The target was a DUF1801 domain-containing protein from Methanococcoides.

Target sequence: MEDEKQNIFNGLRFILSSYVPPLSVKIDESRRYDIYGTKPVQIGRTKKKDMFFAFIIIQKYHVGFYFSPIYTHKDRFDDATEELLHLLKGKSCFHIKRFNAAVFEDIRQLMDKGIKIYEEEGWV

Starting minibinder sequence: DEEASVAAYTQILKDEELEDLIEQLMDNDDDAKILRLYRKILRVIRRKFGPRYVRVFRDYKSFFLIQ

All structures and binding effects here are computed estimates that only experiments could confirm.

## Design 1

Lys14Val in binder helix 1, Ser62Met in helix 4 and Leu65Phe in the tail were together expected to reduce affinity. Lys14 had formed a salt bridge with target Glu29, Ser62 had grazed target Phe52, and Leu65 had rested on target Met51. The variant could not be placed reliably, so the cause was unclear. The starting design remained the incumbent.

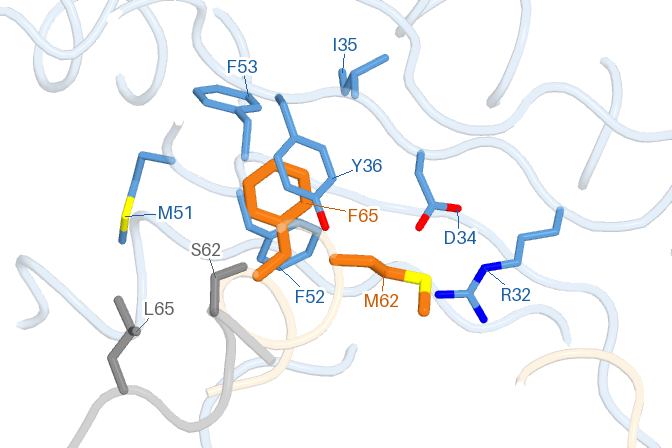
Leu65Phe and Ser62Met overlaid on the earlier pose near target Tyr36, Met51 and Phe52, with old side chains gray, new ones orange and target residues blue. Here and below, any dashes link polar atoms that lie close in one sampled model; only those that persist from model to model count as bonds in the text.

## Design 2

With Ile34Gln in helix 3 and Tyr60Glu in helix 4, computed binding went down. Ile34 had lain against target Lys91, and Tyr60 against target Lys26. No dependable pose emerged, but the more polar replacements may have covered the lysines' hydrocarbon stems poorly. Neither was kept.

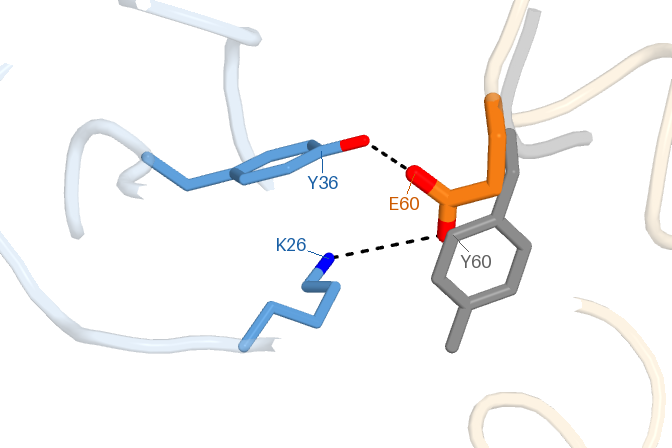
Tyr60Glu beside target Lys26 and Tyr36.

## Design 3

Glu23Ser and Asp27Gln in helix 2, combined with Ser62Trp, were expected to give a far weaker binder. Glu23 had leaned on target Gln59, while Asp27 had hydrogen-bonded to target His95 and, backbone to backbone, to target Gly90. Disturbing this polar patch or crowding position 62 could have been responsible, but the new pose was uncertain. The incumbent stood.

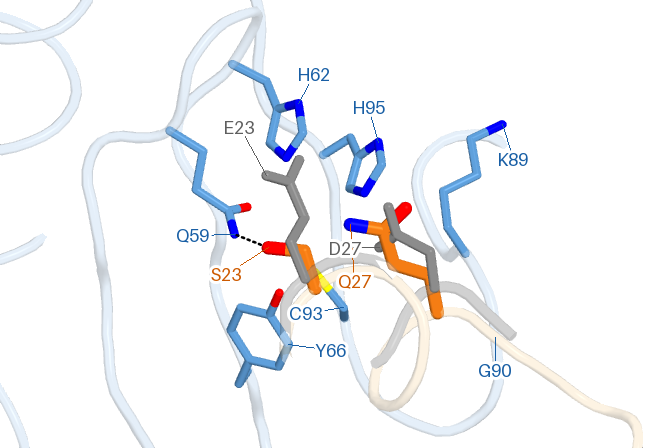
Asp27Gln and Glu23Ser with target Gln59, Gly90 and His95.

## Design 4

Met26Leu in helix 2 left computed binding about level. Methionine had contacted target Tyr66; leucine reached target Phe55 as well, while binder Asp59 lost its backbone hydrogen bond to target Lys48. Either hydrophobic side chain seemed to suit these aromatic rings, and Met26 stayed.

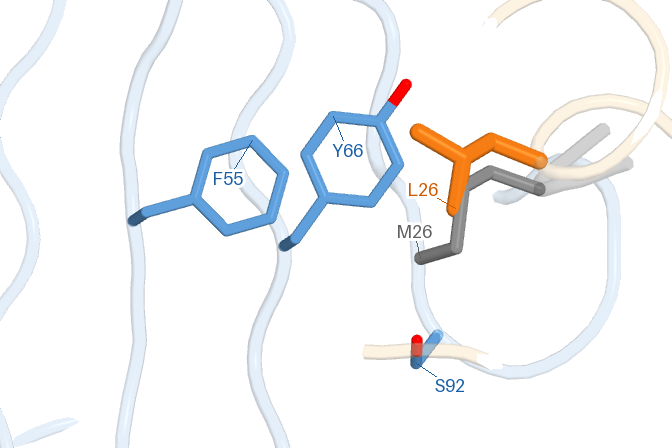
Met26Leu next to target Phe55 and Tyr66.

## Design 5

Asn28Ser, in the loop after helix 2, and Lys61Ser in helix 4 were expected to enhance affinity. Position 28 only skimmed target Gly90 and Lys91, before and after. Lys61 had sat close to target Lys48, so a neutral serine plausibly relieved repulsion, although neither change was tested alone. Binder Tyr60 gained a backbone hydrogen bond to target Tyr36, and binder Phe63 came off target Phe52. This became the incumbent.

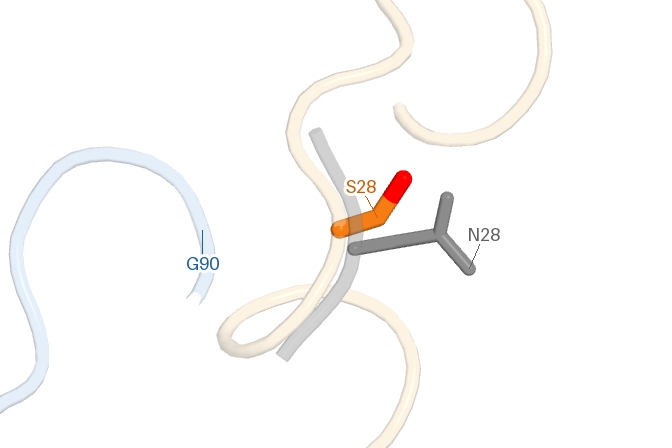
Asn28Ser near target Gly90.

## Design 6

The design carrying Ile45Ala in helix 3 and Ser62Leu was expected to be a weaker binder. Ser62 had nestled against target Phe52, whereas leucine found no lasting contact, and binder Lys14 lost its salt bridge to target Glu29. Leucine may have fitted poorly. Position 45 had no steady contact with the target, though shrinking it could have loosened the binder's fold. Both changes were dropped.

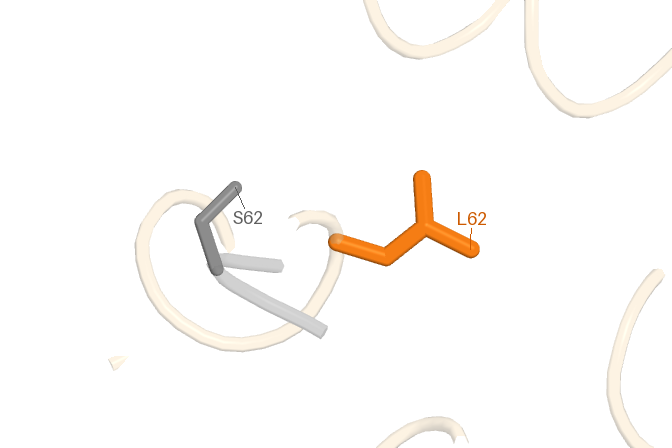
Ser62Leu, with the old binder overlaid on the new pose and no target residue near enough to draw.

## Design 7

Computed binding fell sharply with Tyr9Asp in helix 1 and Asp29Asn in the loop after helix 2. Tyr9 had covered target Ile27, and Asp29 had touched target Gly90 and paired with target Lys91. No reliable pose was found. Putting a charge against a hydrophobic residue and neutralizing a salt bridge were both plausible costs, and the incumbent was retained.

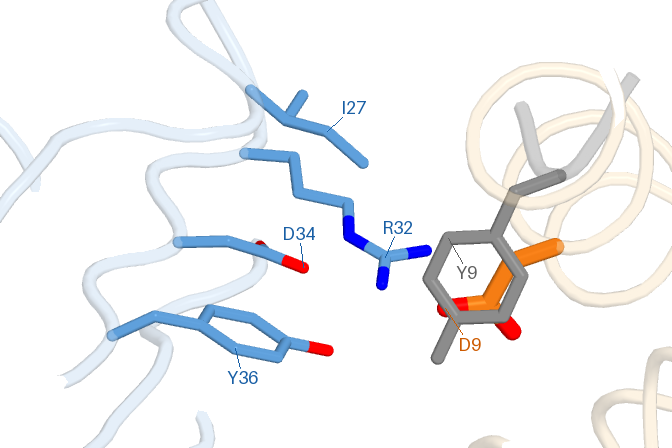
Tyr9Asp among target Ile27, Arg32, Asp34 and Tyr36.

## Design 8

On its own, Glu2Tyr in helix 1 was expected to reduce affinity. Glutamate had formed salt bridges with target Lys26 and Lys49, which tyrosine merely brushed. Binder Phe63 regained target Phe52, while binder Asp29 slipped off target Gly90. The lysines apparently favored a negative charge over an aromatic ring, and Glu2 was kept.

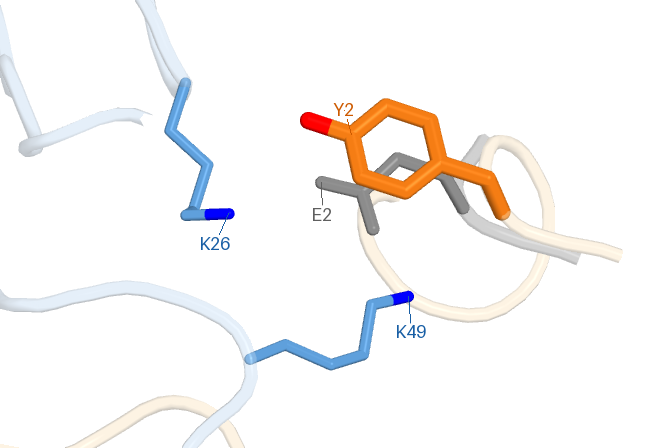
Glu2Tyr with target Lys26 and Lys49.

## Design 9

Thr10Lys in helix 1 sent computed binding up. Threonine had hardly reached target Ile27 and Glu29; lysine lay along the former and formed a salt bridge with the latter. Its long hydrocarbon stem and charged tip probably suited this mixed surface. Binder Lys14 gave up its own bridge to that glutamate, binder Val6 eased off target Lys26, and binder Leu65 met target Thr72. Lys10 was carried forward.

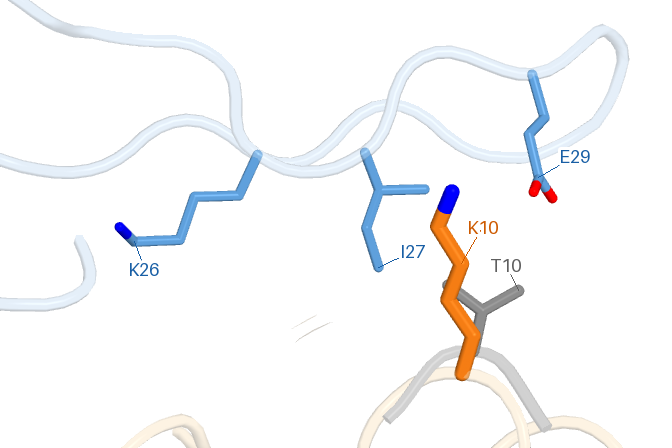
Thr10Lys alongside target Lys26, Ile27 and Glu29.

## Design 10

Met26Ile was expected to leave affinity essentially unchanged. Isoleucine kept the contact with target Tyr66 and added target Cys93. Binder Ser62 and Phe63 also engaged that tyrosine, and binder Val6 returned to target Lys26, but binder Leu65 left target Thr72. The added contacts brought no clear predicted benefit, so the incumbent stood.

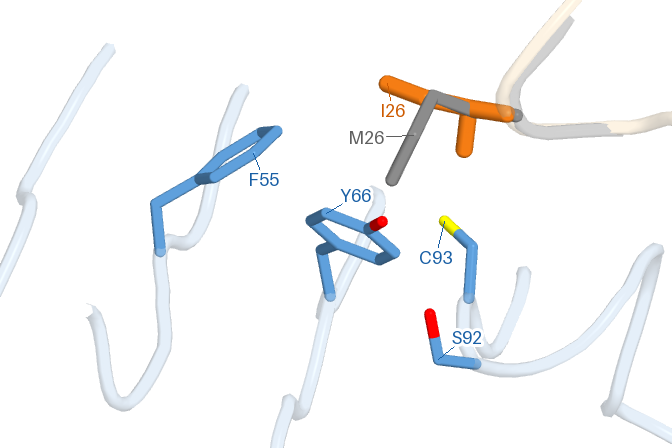
Met26Ile near target Phe55, Tyr66 and Cys93.

## Design 11

Asp31Trp in helix 3 was expected to reduce affinity greatly. Aspartate had made a salt bridge with target Lys91; tryptophan instead pressed against that lysine and target Tyr71. Helix 4 contacts also rearranged, with Arg58 losing its backbone hydrogen bond to target Lys48 and Tyr60 its packing against target Tyr36. The lost charge, the added bulk or both probably outweighed the new contacts. Asp31 stayed.

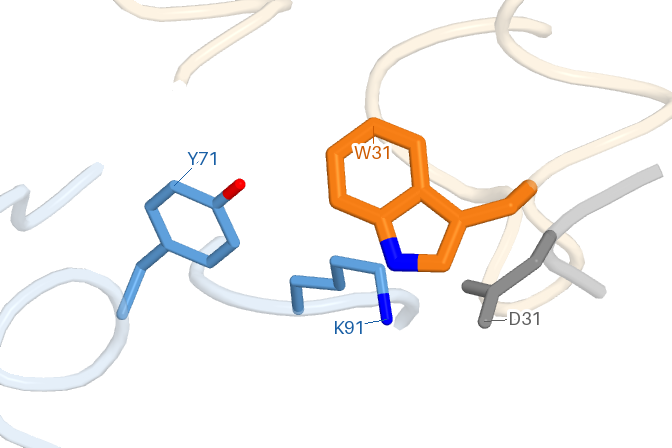
Asp31Trp beside target Tyr71 and Lys91.

## Design 12

Glu2Gln, Asp29Glu and Tyr60Asn together lowered computed binding. Gln2 offered a hydrogen bond to target Lys49 in place of the earlier salt bridges. Binder Glu29 still touched target Gly90 but did not pair with target Lys91. Asn60 kept the backbone hydrogen bond to target Tyr36 and hydrogen-bonded to target Lys26, but lacked the ring's packing against them. Any of these losses could have mattered, and the design was set aside.

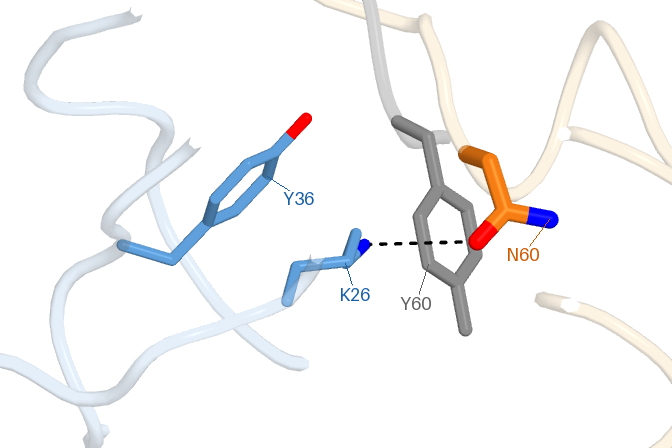
Tyr60Asn with target Lys26 and Tyr36.

## Design 13

Pro51Glu and Tyr60Arg, both in helix 4, were expected to make a weaker binder. Position 51 had no stable target contact in either form. Arg60 lost tyrosine's contacts with target Lys26 and Tyr36 and put a positive charge near that lysine, which seemed the likelier cause. The incumbent was unchanged.

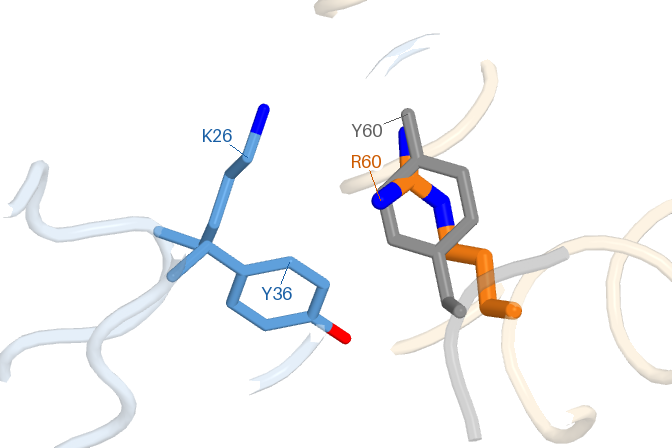
Tyr60Arg near target Lys26 and Tyr36.

## Design 14

With Val6Ile in helix 1 and Ile66Gln in the tail, computed binding went up. Both old residues had made only glancing contact. The larger Ile6 settled against target Lys26, while Gln66 lay on target Tyr71 and made a backbone hydrogen bond to it. The pose shifted, restoring binder Lys14's bridge to target Glu29 and bringing binder Phe63 onto target Phe52 in place of Ser62. Either change could have driven the gain, and both entered the incumbent.

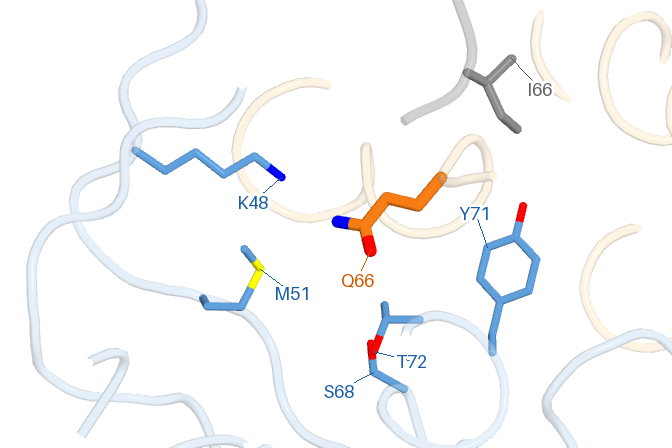
Ile66Gln near target Tyr71 and Thr72, with the old binder overlaid on the new pose.

## Design 15

Ala4Glu and Gln11Lys in helix 1, with Gln66Pro, were expected to yield a stronger binder. Positions 4 and 11 made no persistent target contact, and Pro66 only grazed target Tyr71 and Lys91. However, binder Gln67 took over the packing against that tyrosine, and binder Phe63 and Phe64 gained backbone hydrogen bonds to the lysine, which lost its bridge to binder Asp31. Proline may have stiffened the tail into a useful shape, though its effect was not isolated. All three changes were kept.

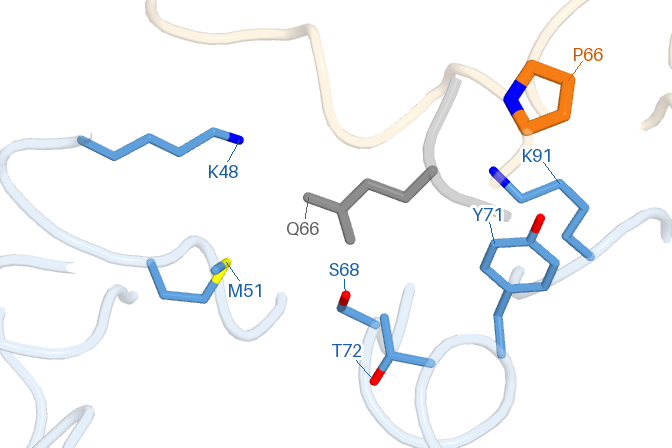
Gln66Pro with target Tyr71, Thr72 and Lys91.

## Design 16

Leu13Phe in helix 1 and Phe63Tyr in helix 4 drove computed binding far down. Position 13 stayed against target Arg32. Tyr63 still contacted target Phe52 and Tyr66 but lost target Phe55, and its backbone hydrogen bond moved from target Lys91 to Tyr66. Binder Tyr9 also left target Ile27, and binder Lys14 lost its salt bridge. The added hydroxyl may have suited the aromatic patch poorly, or Phe13 may have displaced helix 1. Neither change was adopted.

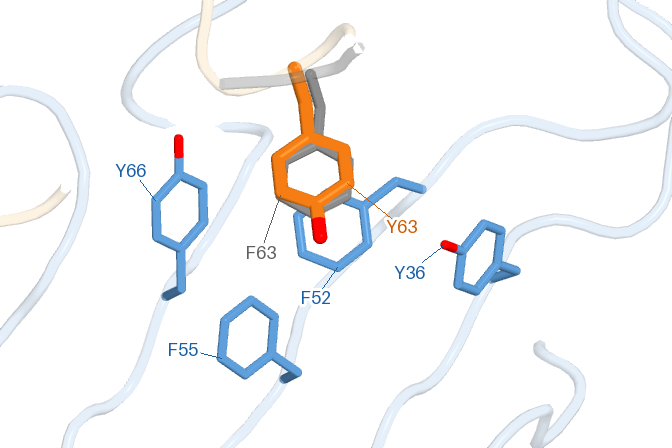
Phe63Tyr among target Tyr36, Phe52, Phe55 and Tyr66.

## What the predictions favored

Design 15 was the best overall and was expected to be a far stronger binder than the start. It carried Ala4Glu, Val6Ile, Thr10Lys, Gln11Lys, Asn28Ser, Lys61Ser and Ile66Pro.

Final sequence: DEEESIAAYKKILKDEELEDLIEQLMDSDDDAKILRLYRKILRVIRRKFGPRYVRVFRDYSSFFLPQ

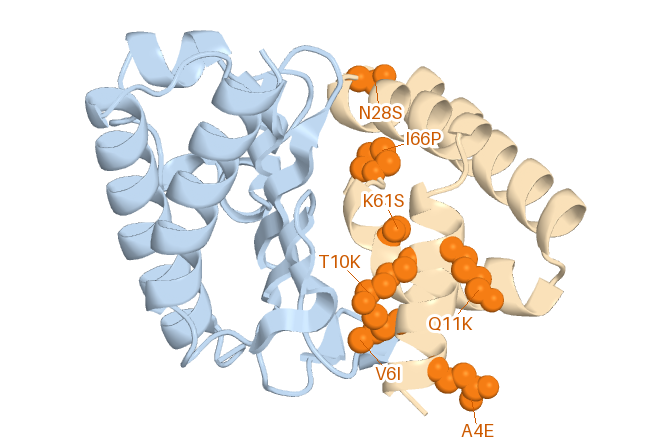
The final complex, with the target pale blue, the binder pale orange and side chains that differ from the start as orange spheres.

Along binder helix 1, the predictions favored complementary charges: an acid at position 2 for target Lys26 and Lys49, and lysine at position 10 for target Ile27 and Glu29. Single changes supported both. Binder Ile6, Tyr9 and Leu13 supplied nonpolar packing alongside them.

The target's aromatic patch of Phe52, Phe55 and Tyr66 was met by binder Phe63, Phe64 and a hydrophobic residue at position 26, where methionine, leucine and isoleucine fared alike. Combined changes suggested, less firmly, keeping binder Asp27 by target Gly90 and His95, Tyr60 against target Lys26, small neutral residues at binder positions 61 and 62, and a tail shaped for backbone hydrogen bonds to target Tyr71 and Lys91.

The predictions argued against replacing binder Asp31 with a bulky aromatic, even one that added packing. More tentatively, they disfavored a charge at position 9, a hydroxyl on the ring at position 63, and positive side chains facing target Lys26 or Lys48.